# An antibody Fv against 7,8-dihydroneopterin aldolase

The target was 7,8-dihydroneopterin aldolase from an unclassified Lentisphaerota bacterium: MDKIILRNVKVKTIIGTLPEERTEKQQLKVNVELSLHLKAAGESDDLRDSVDYSEIERRIVELGHSSSFNLVERFAEEVAKICLGYKRITRAVVSVDKPDALKNSKSVAVVIERSGT

The starting binder was this antibody Fv: VH: DVQLQESGPSLVKPSQTLSLTCSVTGDSWTDTYWSWIRKFPGNRLEYMGYVSNYGRTLYNPSLKSRISITRDTSKNQYYLDLNSVTTEDTATYYCANSPGEYWGQGTLVTVSA VL: DIVLTQSPATLSVTPGNSVSLSCRASQSVKKFLHWYQQKSHESPRLLIKAASELASGIPSRFSGSGSGTDFTLSINSVETEDFGMYFCQQRIKNHDTFGGGTKLEIK

The predicted pose of the binder on its target:
Amino acid sequence: MDKIILRNVKVKTIIGTLPEERTEKQQLKVNVELSLHLKAAGESDDLRDSVDYSEIERRIVELGHSSSFNLVERFAEEVAKICLGYKRITRAVVSVDKPDALKNSKSVAVVIERSGT
Amino acid sequence: DVQLQESGPSLVKPSQTLSLTCSVTGDSWTDTYWSWIRKFPGNRLEYMGYVSNYGRTLYNPSLKSRISITRDTSKNQYYLDLNSVTTEDTATYYCANSPGEYWGQGTLVTVSA
Amino acid sequence: DIVLTQSPATLSVTPGNSVSLSCRASQSVKKFLHWYQQKSHESPRLLIKAASELASGIPSRFSGSGSGTDFTLSINSVETEDFGMYFCQQRIKNHDTFGGGTKLEIK
């Protein structure tokens, strides 16, 4: 299956359940892997045969600016919903990396996979 | 199903801005593009441009300096503004989805002094 | 601009007969060529997408063929409701253009 991959989308958002996390934004790193058919777009050279990945990136960043979820899992679900709102996208794999969440690890990431209807 | 309807003035004076609204009802997907097309006297069709639900636009180069297509997704409406009109902009204006499965009824706009 | 030339400009036909309408592109549009019907006082109606794919709800007497620069819309056994204008449209490189149309009229 052909894919579009957004790598290391930087998102500042209120995230987490600790008191200090409820008032100060943290940076998440978001990766998305979008499954879709790309042959038509490759042949037509027309955006309408693909998806606007700049639009998707912008909406993910705006989700962070406009939300204050408790759990990274919840943030990841909303990212998947954004992606699957595009009819051409049949599957989205969303990775949300939260830095500094653990003392003895480089980071923690939640990875979810959702399919379109 | 998706339904589209154009609205706006039927008469515009030269040098003014032609402003039309397309109202959309029914299901739509985020990767839907909403287009404006016009049909001149003599049955010539011209693609004017499109807007996505999130503001991505693309305009016919011949109109690029005069055209603006915008949206208000909370009202499920899309707009055409065409600046500095002349009598040569007299046409029936249609809104349609891309790939053209749904069209509005069309609205005749006459540009006359 | 990719120019689409439709021929003939007018085609007279007796109901029950079959016809073919031509659309030629000034450069290859591969299969990204679409056909529309427009009857008097109506909006355009999509008939064929991507050269040969019948649009939803369109009778099977309509068919499309071609690729590259030469495209044909065929109507087998024309019915009285088929009279009107027929337009082709190319949709490549984010720059749509339409043909000048063929008028299908009763003979």

Binder residues carry the prefix VH or VL, and all others belong to the target. Numbering runs sequentially along each chain.

The site included an acidic stretch from E43 to D52 surrounding R48, a helix bearing E55 and R59, and a helix end and loop from G85 to R88. VL initially lay along E43 to R48, while VH covered the helix and loop and also reached L47, R48 and D52.

All structures were modelled and all binding effects predicted from them, with nothing measured. Each variant was built on the best design so far, called the template.

## CDR-H1 and the light-chain loops

The first variant combined VH T30S, VL F32T and VL N94S. VH T30 had hydrogen-bonded to the G85 backbone and touched Y86, VL F32 had covered A40, E43 and S44, and VL N94 had hydrogen-bonded to D46 and the L47 backbone. Judged against the starting design, the changes improved predicted binding, and this variant became the template.

VH S30 kept the backbone-to-backbone bond with G85 and added a hydrogen bond to R59. VL T32 touched only S44, and VL S94 bonded to D46. Hydrogen bonds to E55 and E43 were lost elsewhere. This comparison alone could not assign credit to any one change.

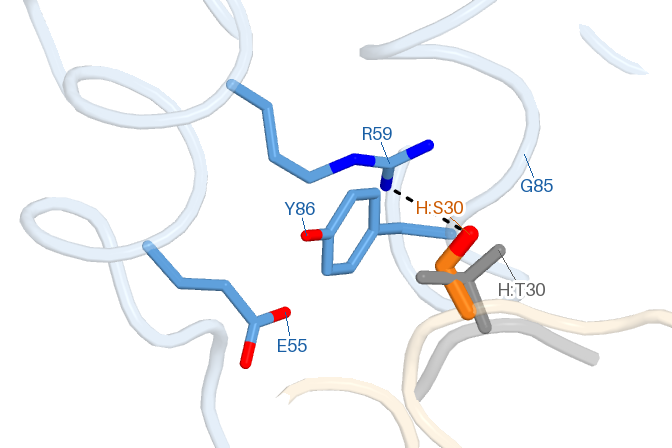
VH T30S is shown with the old side chain in gray, the new in orange, and target E55, R59, G85 and Y86 in blue. Only one of the repeated predictions is pictured each time, with dashes for its possible hydrogen bonds; the text follows the consensus of the predictions, so the two can differ.

Next came VL T32S, VL I92F and VL S94A. In the template, the first two positions rested against S44 and the third hydrogen-bonded to D46. For this variant, predicted binding strength persisted at about the same level, and the template stayed. VL F92 still met S44, while VL S32 and VL A94 only grazed the target. The bond to D46 seemed dispensable, although the changes could have offset one another.

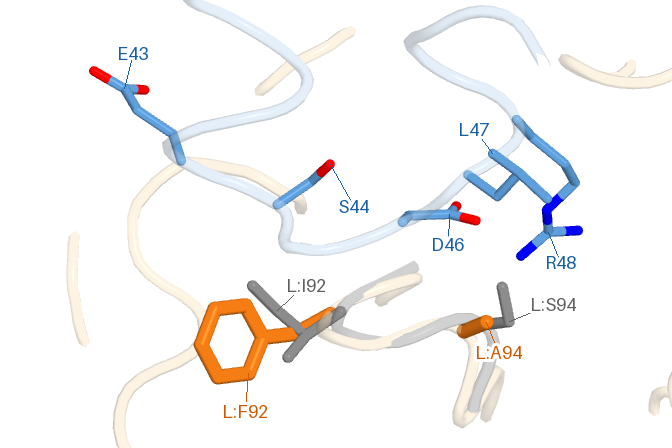
VL S94A and VL I92F are shown with target E43, S44, D46, L47 and R48.

## The heavy chain around target R48 and K87

VH S98R replaced a CDR-H3 serine that just brushed R48. With this change, the binder was predicted to hold the target far less firmly. The complex could not be modelled reliably, but a positive charge placed beside R48 plausibly caused repulsion.

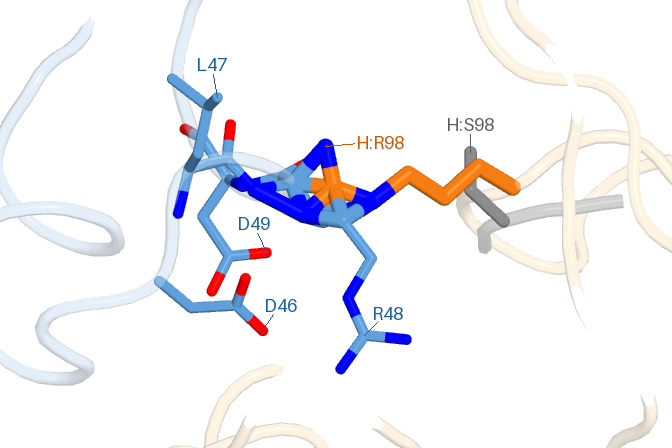
VH S98R is shown with target D46, L47, R48 and D49.

VH Y33R exchanged a CDR-H1 tyrosine that lay against R48. Set against the template, this variant was a far weaker binder in the prediction. Again there was no dependable binding geometry. Aromatic rings make good partners for arginine's flat, charged end, so the change may have traded favorable packing for repulsion.

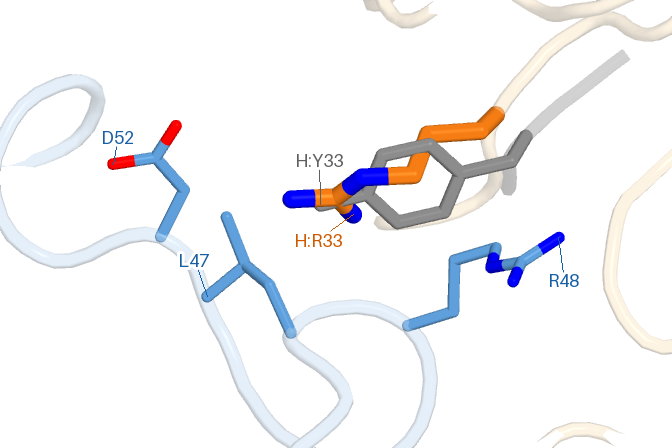
VH Y33R is shown with target L47, R48 and D52.

VH W29Y, VH D31S and VH S98Q were tried together. VH W29 had spanned G85 to K87, and VH S98 had skimmed R48. VH D31 had touched Y86 and K87 while hydrogen-bonding to the backbone of K87 and R88. Taking on these changes brought a large predicted loss of binding.

VH Q98 settled against R48, but VH Y29 hardly reached G85, VH S31 made no lasting contact, and VH S30 lost its bond to R59. A loosened hold on the target loop was a likely cause, though no single change could be blamed.

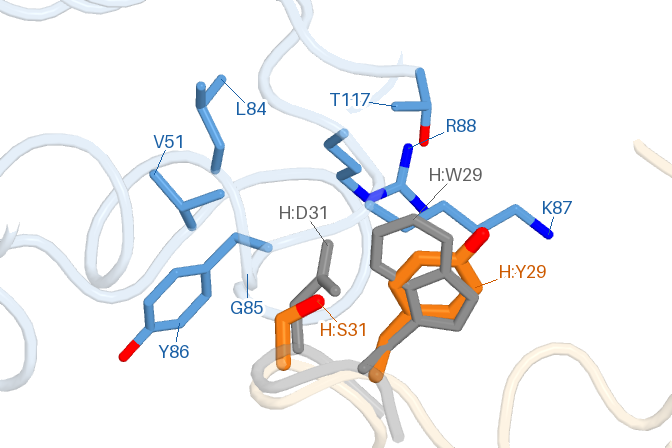
VH D31S and VH W29Y are shown with target residues including G85, Y86, K87 and R88.

Another variant joined VH D31F, at the aspartate bonded to that loop, with VH Y50I and VL T32V, whose original residues touched R48 and S44 respectively. Judged against the template, the set conferred greatly diminished predicted binding.

VH I50 met L47 and R48, and VL V32 stayed on S44. However, VH F31 found no stable partner, and VH W29 left the loop for R59. A phenylalanine side chain cannot reproduce aspartate's hydrogen bonds, which may have unsettled CDR-H1, though the other changes could have contributed.

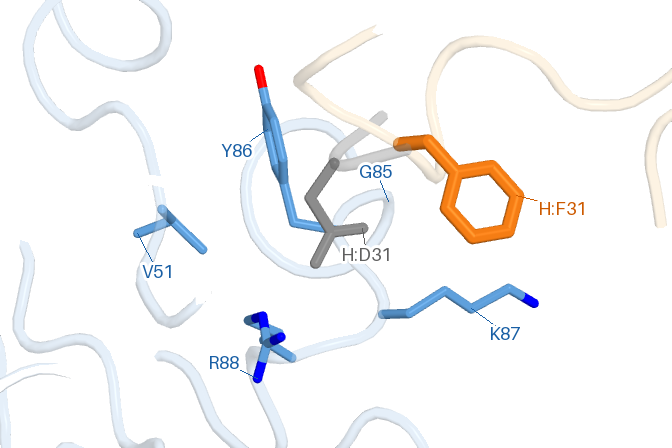
VH D31F is shown with target V51 and G85 to R88.

VH Y33D came with VL K30R and VL K93I. VH Y33 had pressed on R48 and VL K30 on E43, while VL K93 had touched D45 and paired its backbone with that of S44. With these changes, the binder was expected to hold the target much less firmly. No trustworthy structure emerged to explain why. Loss of the tyrosine ring was one candidate, despite a replacement whose charge complemented R48.

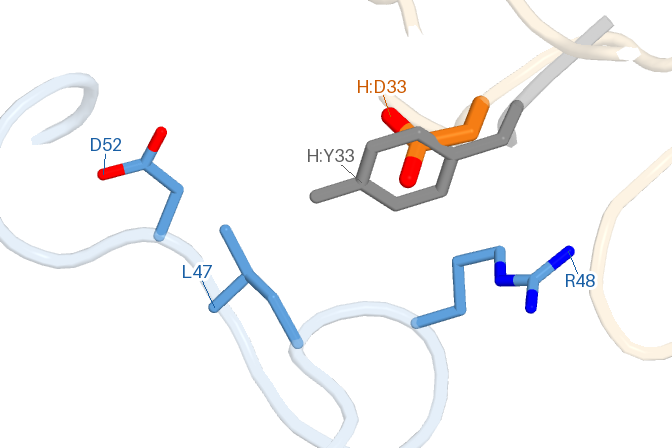
VH Y33D is shown with target L47, R48 and D52.

## Small side chains facing target G85, R48 and S44

VH S30A removed the hydroxyl that bonded to R59, at a position also contacting G85 and Y86. The variant was computed to be a roughly equivalent binder, and the template kept serine. VH A30 preserved the backbone bond to G85 and the packing against Y86, suggesting that the bond to R59 added little.

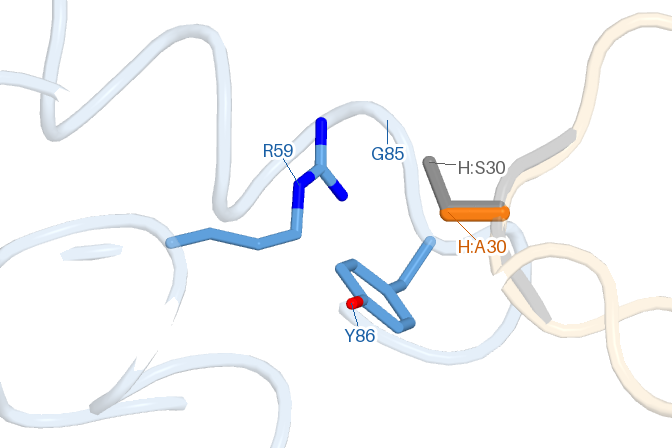
VH S30A is shown with target R59, G85 and Y86.

VH S98L put a larger, nonpolar side chain where serine had skimmed R48. The predicted result was essentially no change in binding, and leucine was not carried forward. It too scarcely reached R48, while VL R91 no longer sat close to that residue. The position evidently had room for some bulk, pointing toward charge or greater length as arginine's earlier problem.

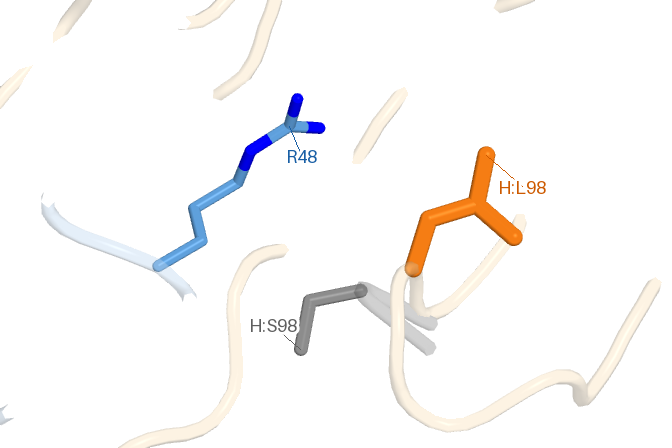
VH S98L is shown with target R48.

VL T32V, now alone, swapped a hydroxyl for a methyl group on the residue resting against S44. Compared with the template, it conferred no appreciable change in predicted binding, so threonine stayed. Valine touched both E43 and S44. This edge of the site apparently accepted a small side chain whether polar or not.

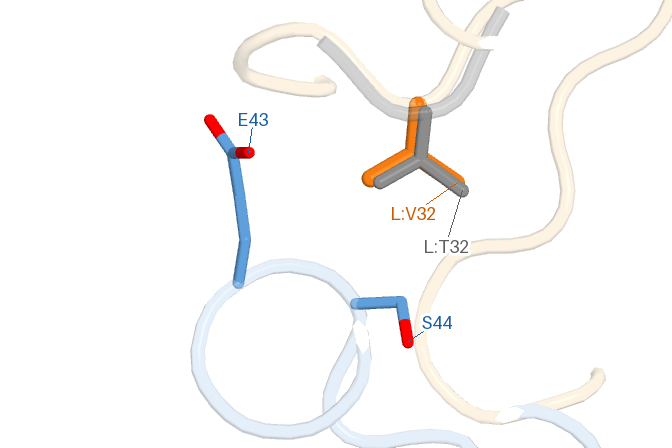
VL T32V is shown with target E43 and S44.

## Polar contacts of CDR-H1 and CDR-L3

VH D31G removed the side chain that hydrogen-bonded to the K87 and R88 backbone. For this variant, predicted binding strength shrank. Glycine made only glancing contact with G85 and Y86, and gains elsewhere, including a bond from VH S52 to E55, did not compensate. A carboxylate is well suited to accepting hydrogen bonds from backbone NH groups, which probably explained aspartate's value.

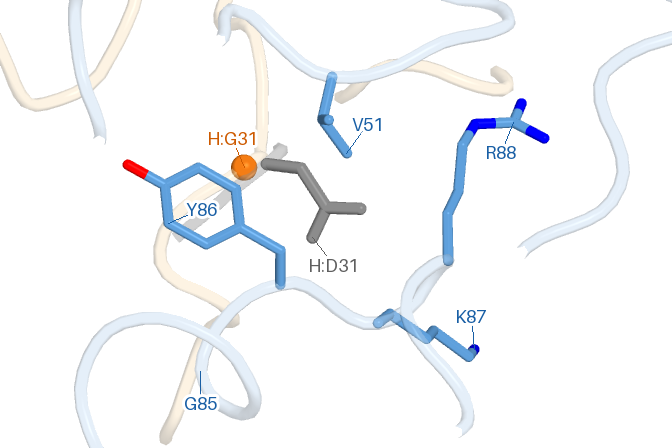
VH D31G is shown with target V51 and G85 to R88.

VL D96T altered the CDR-L3 aspartate that formed a salt bridge with R48. With threonine, the modelled binder held the target less firmly. VL T96 still hydrogen-bonded to R48, and VL R91 gained a salt bridge with D49. A neutral partner thus seemed a poor substitute for one that balanced the charge of R48.

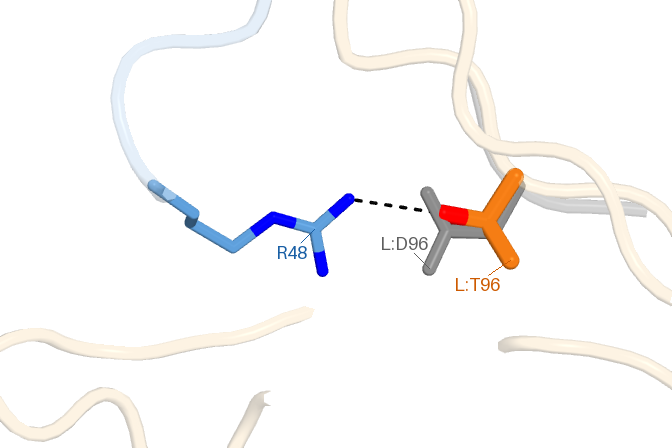
VL D96T is shown with target R48.

VH S30T restored the starting residue where serine contacted R59, G85 and Y86. Set against the template, this variant was a weaker predicted binder. Threonine regained its additional bond to the G85 backbone but lost the one to R59. Since alanine had also lacked the R59 bond without penalty, threonine's branched shape was the likelier drawback. This reversal also suggested that VH T30S had contributed to the first variant's gain.

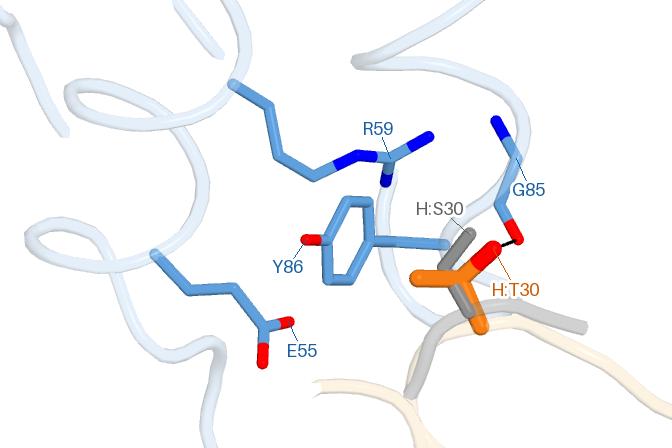
VH S30T is shown with target E55, R59, G85 and Y86.

VH D31T placed a neutral, branched residue where aspartate had engaged Y86, K87 and R88. The result was a large loss of computed binding. Threonine had no settled contact, VH W29 came away from Y86 and K87, and VH S30 lost its bond to R59. The disruption spread to these neighbors, perhaps explaining why threonine cost more than glycine.

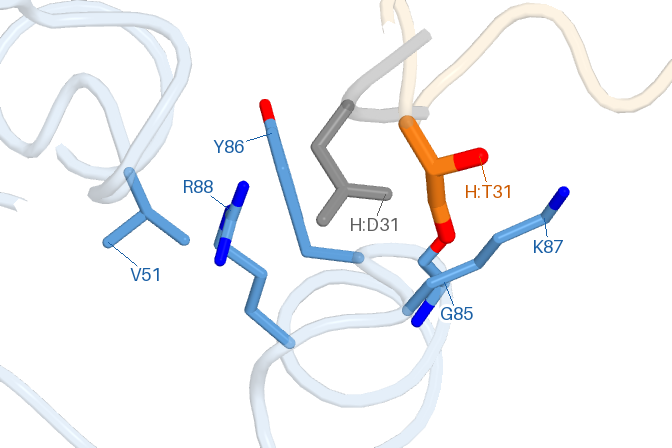
VH D31T is shown with target V51 and G85 to R88.

## Around target D46 to D52

VH Y33S, VH R56K and VL R91K formed the next variant. VH Y33 had lain against R48, VH R56 had touched L47 and formed a salt bridge with D52, and VL R91 had held its positive charge near R48. Judged against the template, the changes sharply diminished predicted binding. The structure was too uncertain to read contacts from. This matched the other variants lacking VH Y33, but neither lysine could be assessed separately.

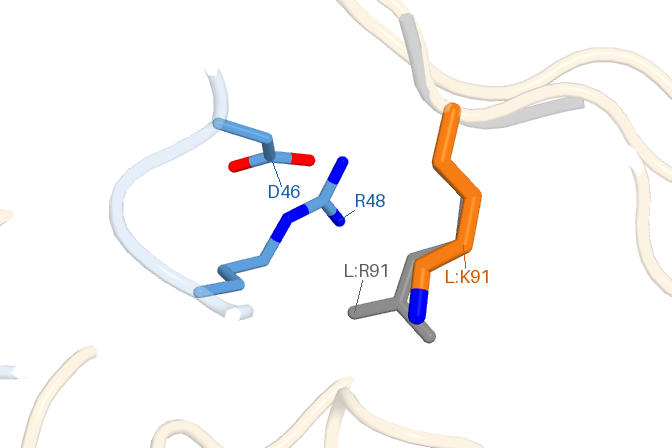
VL R91K is shown with target D46 and R48.

VL R91H replaced only the arginine that sat near the like-charged R48. For this variant, predicted binding strength grew, and it became the template. VL H91 nestled against D46 and D49 and hydrogen-bonded to D49. VH S98 gained a hydrogen bond to R48 and VL S94 a backbone bond to D46, although VL D96 now lay near the similarly charged D46. Histidine, shorter and mostly neutral, probably relieved repulsion with R48 while fitting its acidic neighbors.

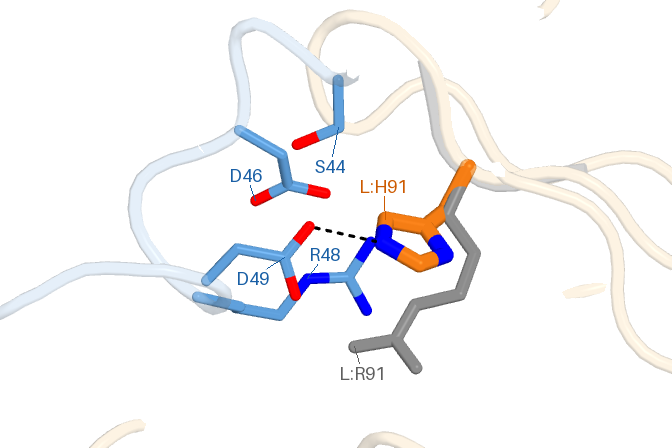
VL R91H is shown with target S44, D46, R48 and D49.

## The whole interface

The best design carried VH T30S, VL F32T, VL R91H and VL N94S. Its interface was modelled with confidence, and it was predicted to bind far better than the starting Fv.

Its sequence was: VH: DVQLQESGPSLVKPSQTLSLTCSVTGDSWSDTYWSWIRKFPGNRLEYMGYVSNYGRTLYNPSLKSRISITRDTSKNQYYLDLNSVTTEDTATYYCANSPGEYWGQGTLVTVSA VL: DIVLTQSPATLSVTPGNSVSLSCRASQSVKKTLHWYQQKSHESPRLLIKAASELASGIPSRFSGSGSGTDFTLSINSVETEDFGMYFCQQHIKSHDTFGGGTKLEIK

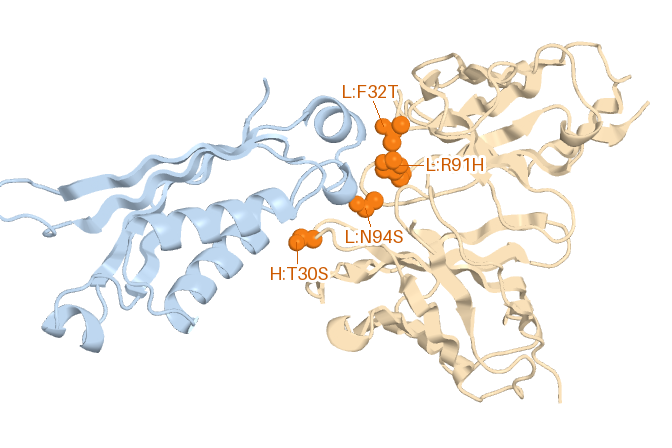
The final complex is shown with the target in pale blue, the binder in pale orange, and side chains differing from the start as orange spheres.

Around target R48, the predictions favored tyrosine at VH 33, a salt-bridging aspartate at VL 96, and histidine at VL 91 to engage neighboring D49. VH Y47 and VH Y50 also met R48, while VH Y54 and VH R56 reached R59 and D52 respectively, but none of these was tested alone.

At the target's G85 to R88 segment, they favored aspartate at VH 31 to bond with the backbone and a small, unbranched residue at VH 30. VH W29 packed alongside, though its contribution was not isolated. VL 32 accepted threonine or valine, and VH 98 accepted serine or leucine, at least before VL R91H.

The predictions argued against adding arginine beside R48, removing the ring at VH 33, putting threonine at VH 30, or giving up the aspartate at either VH 31 or VL 96.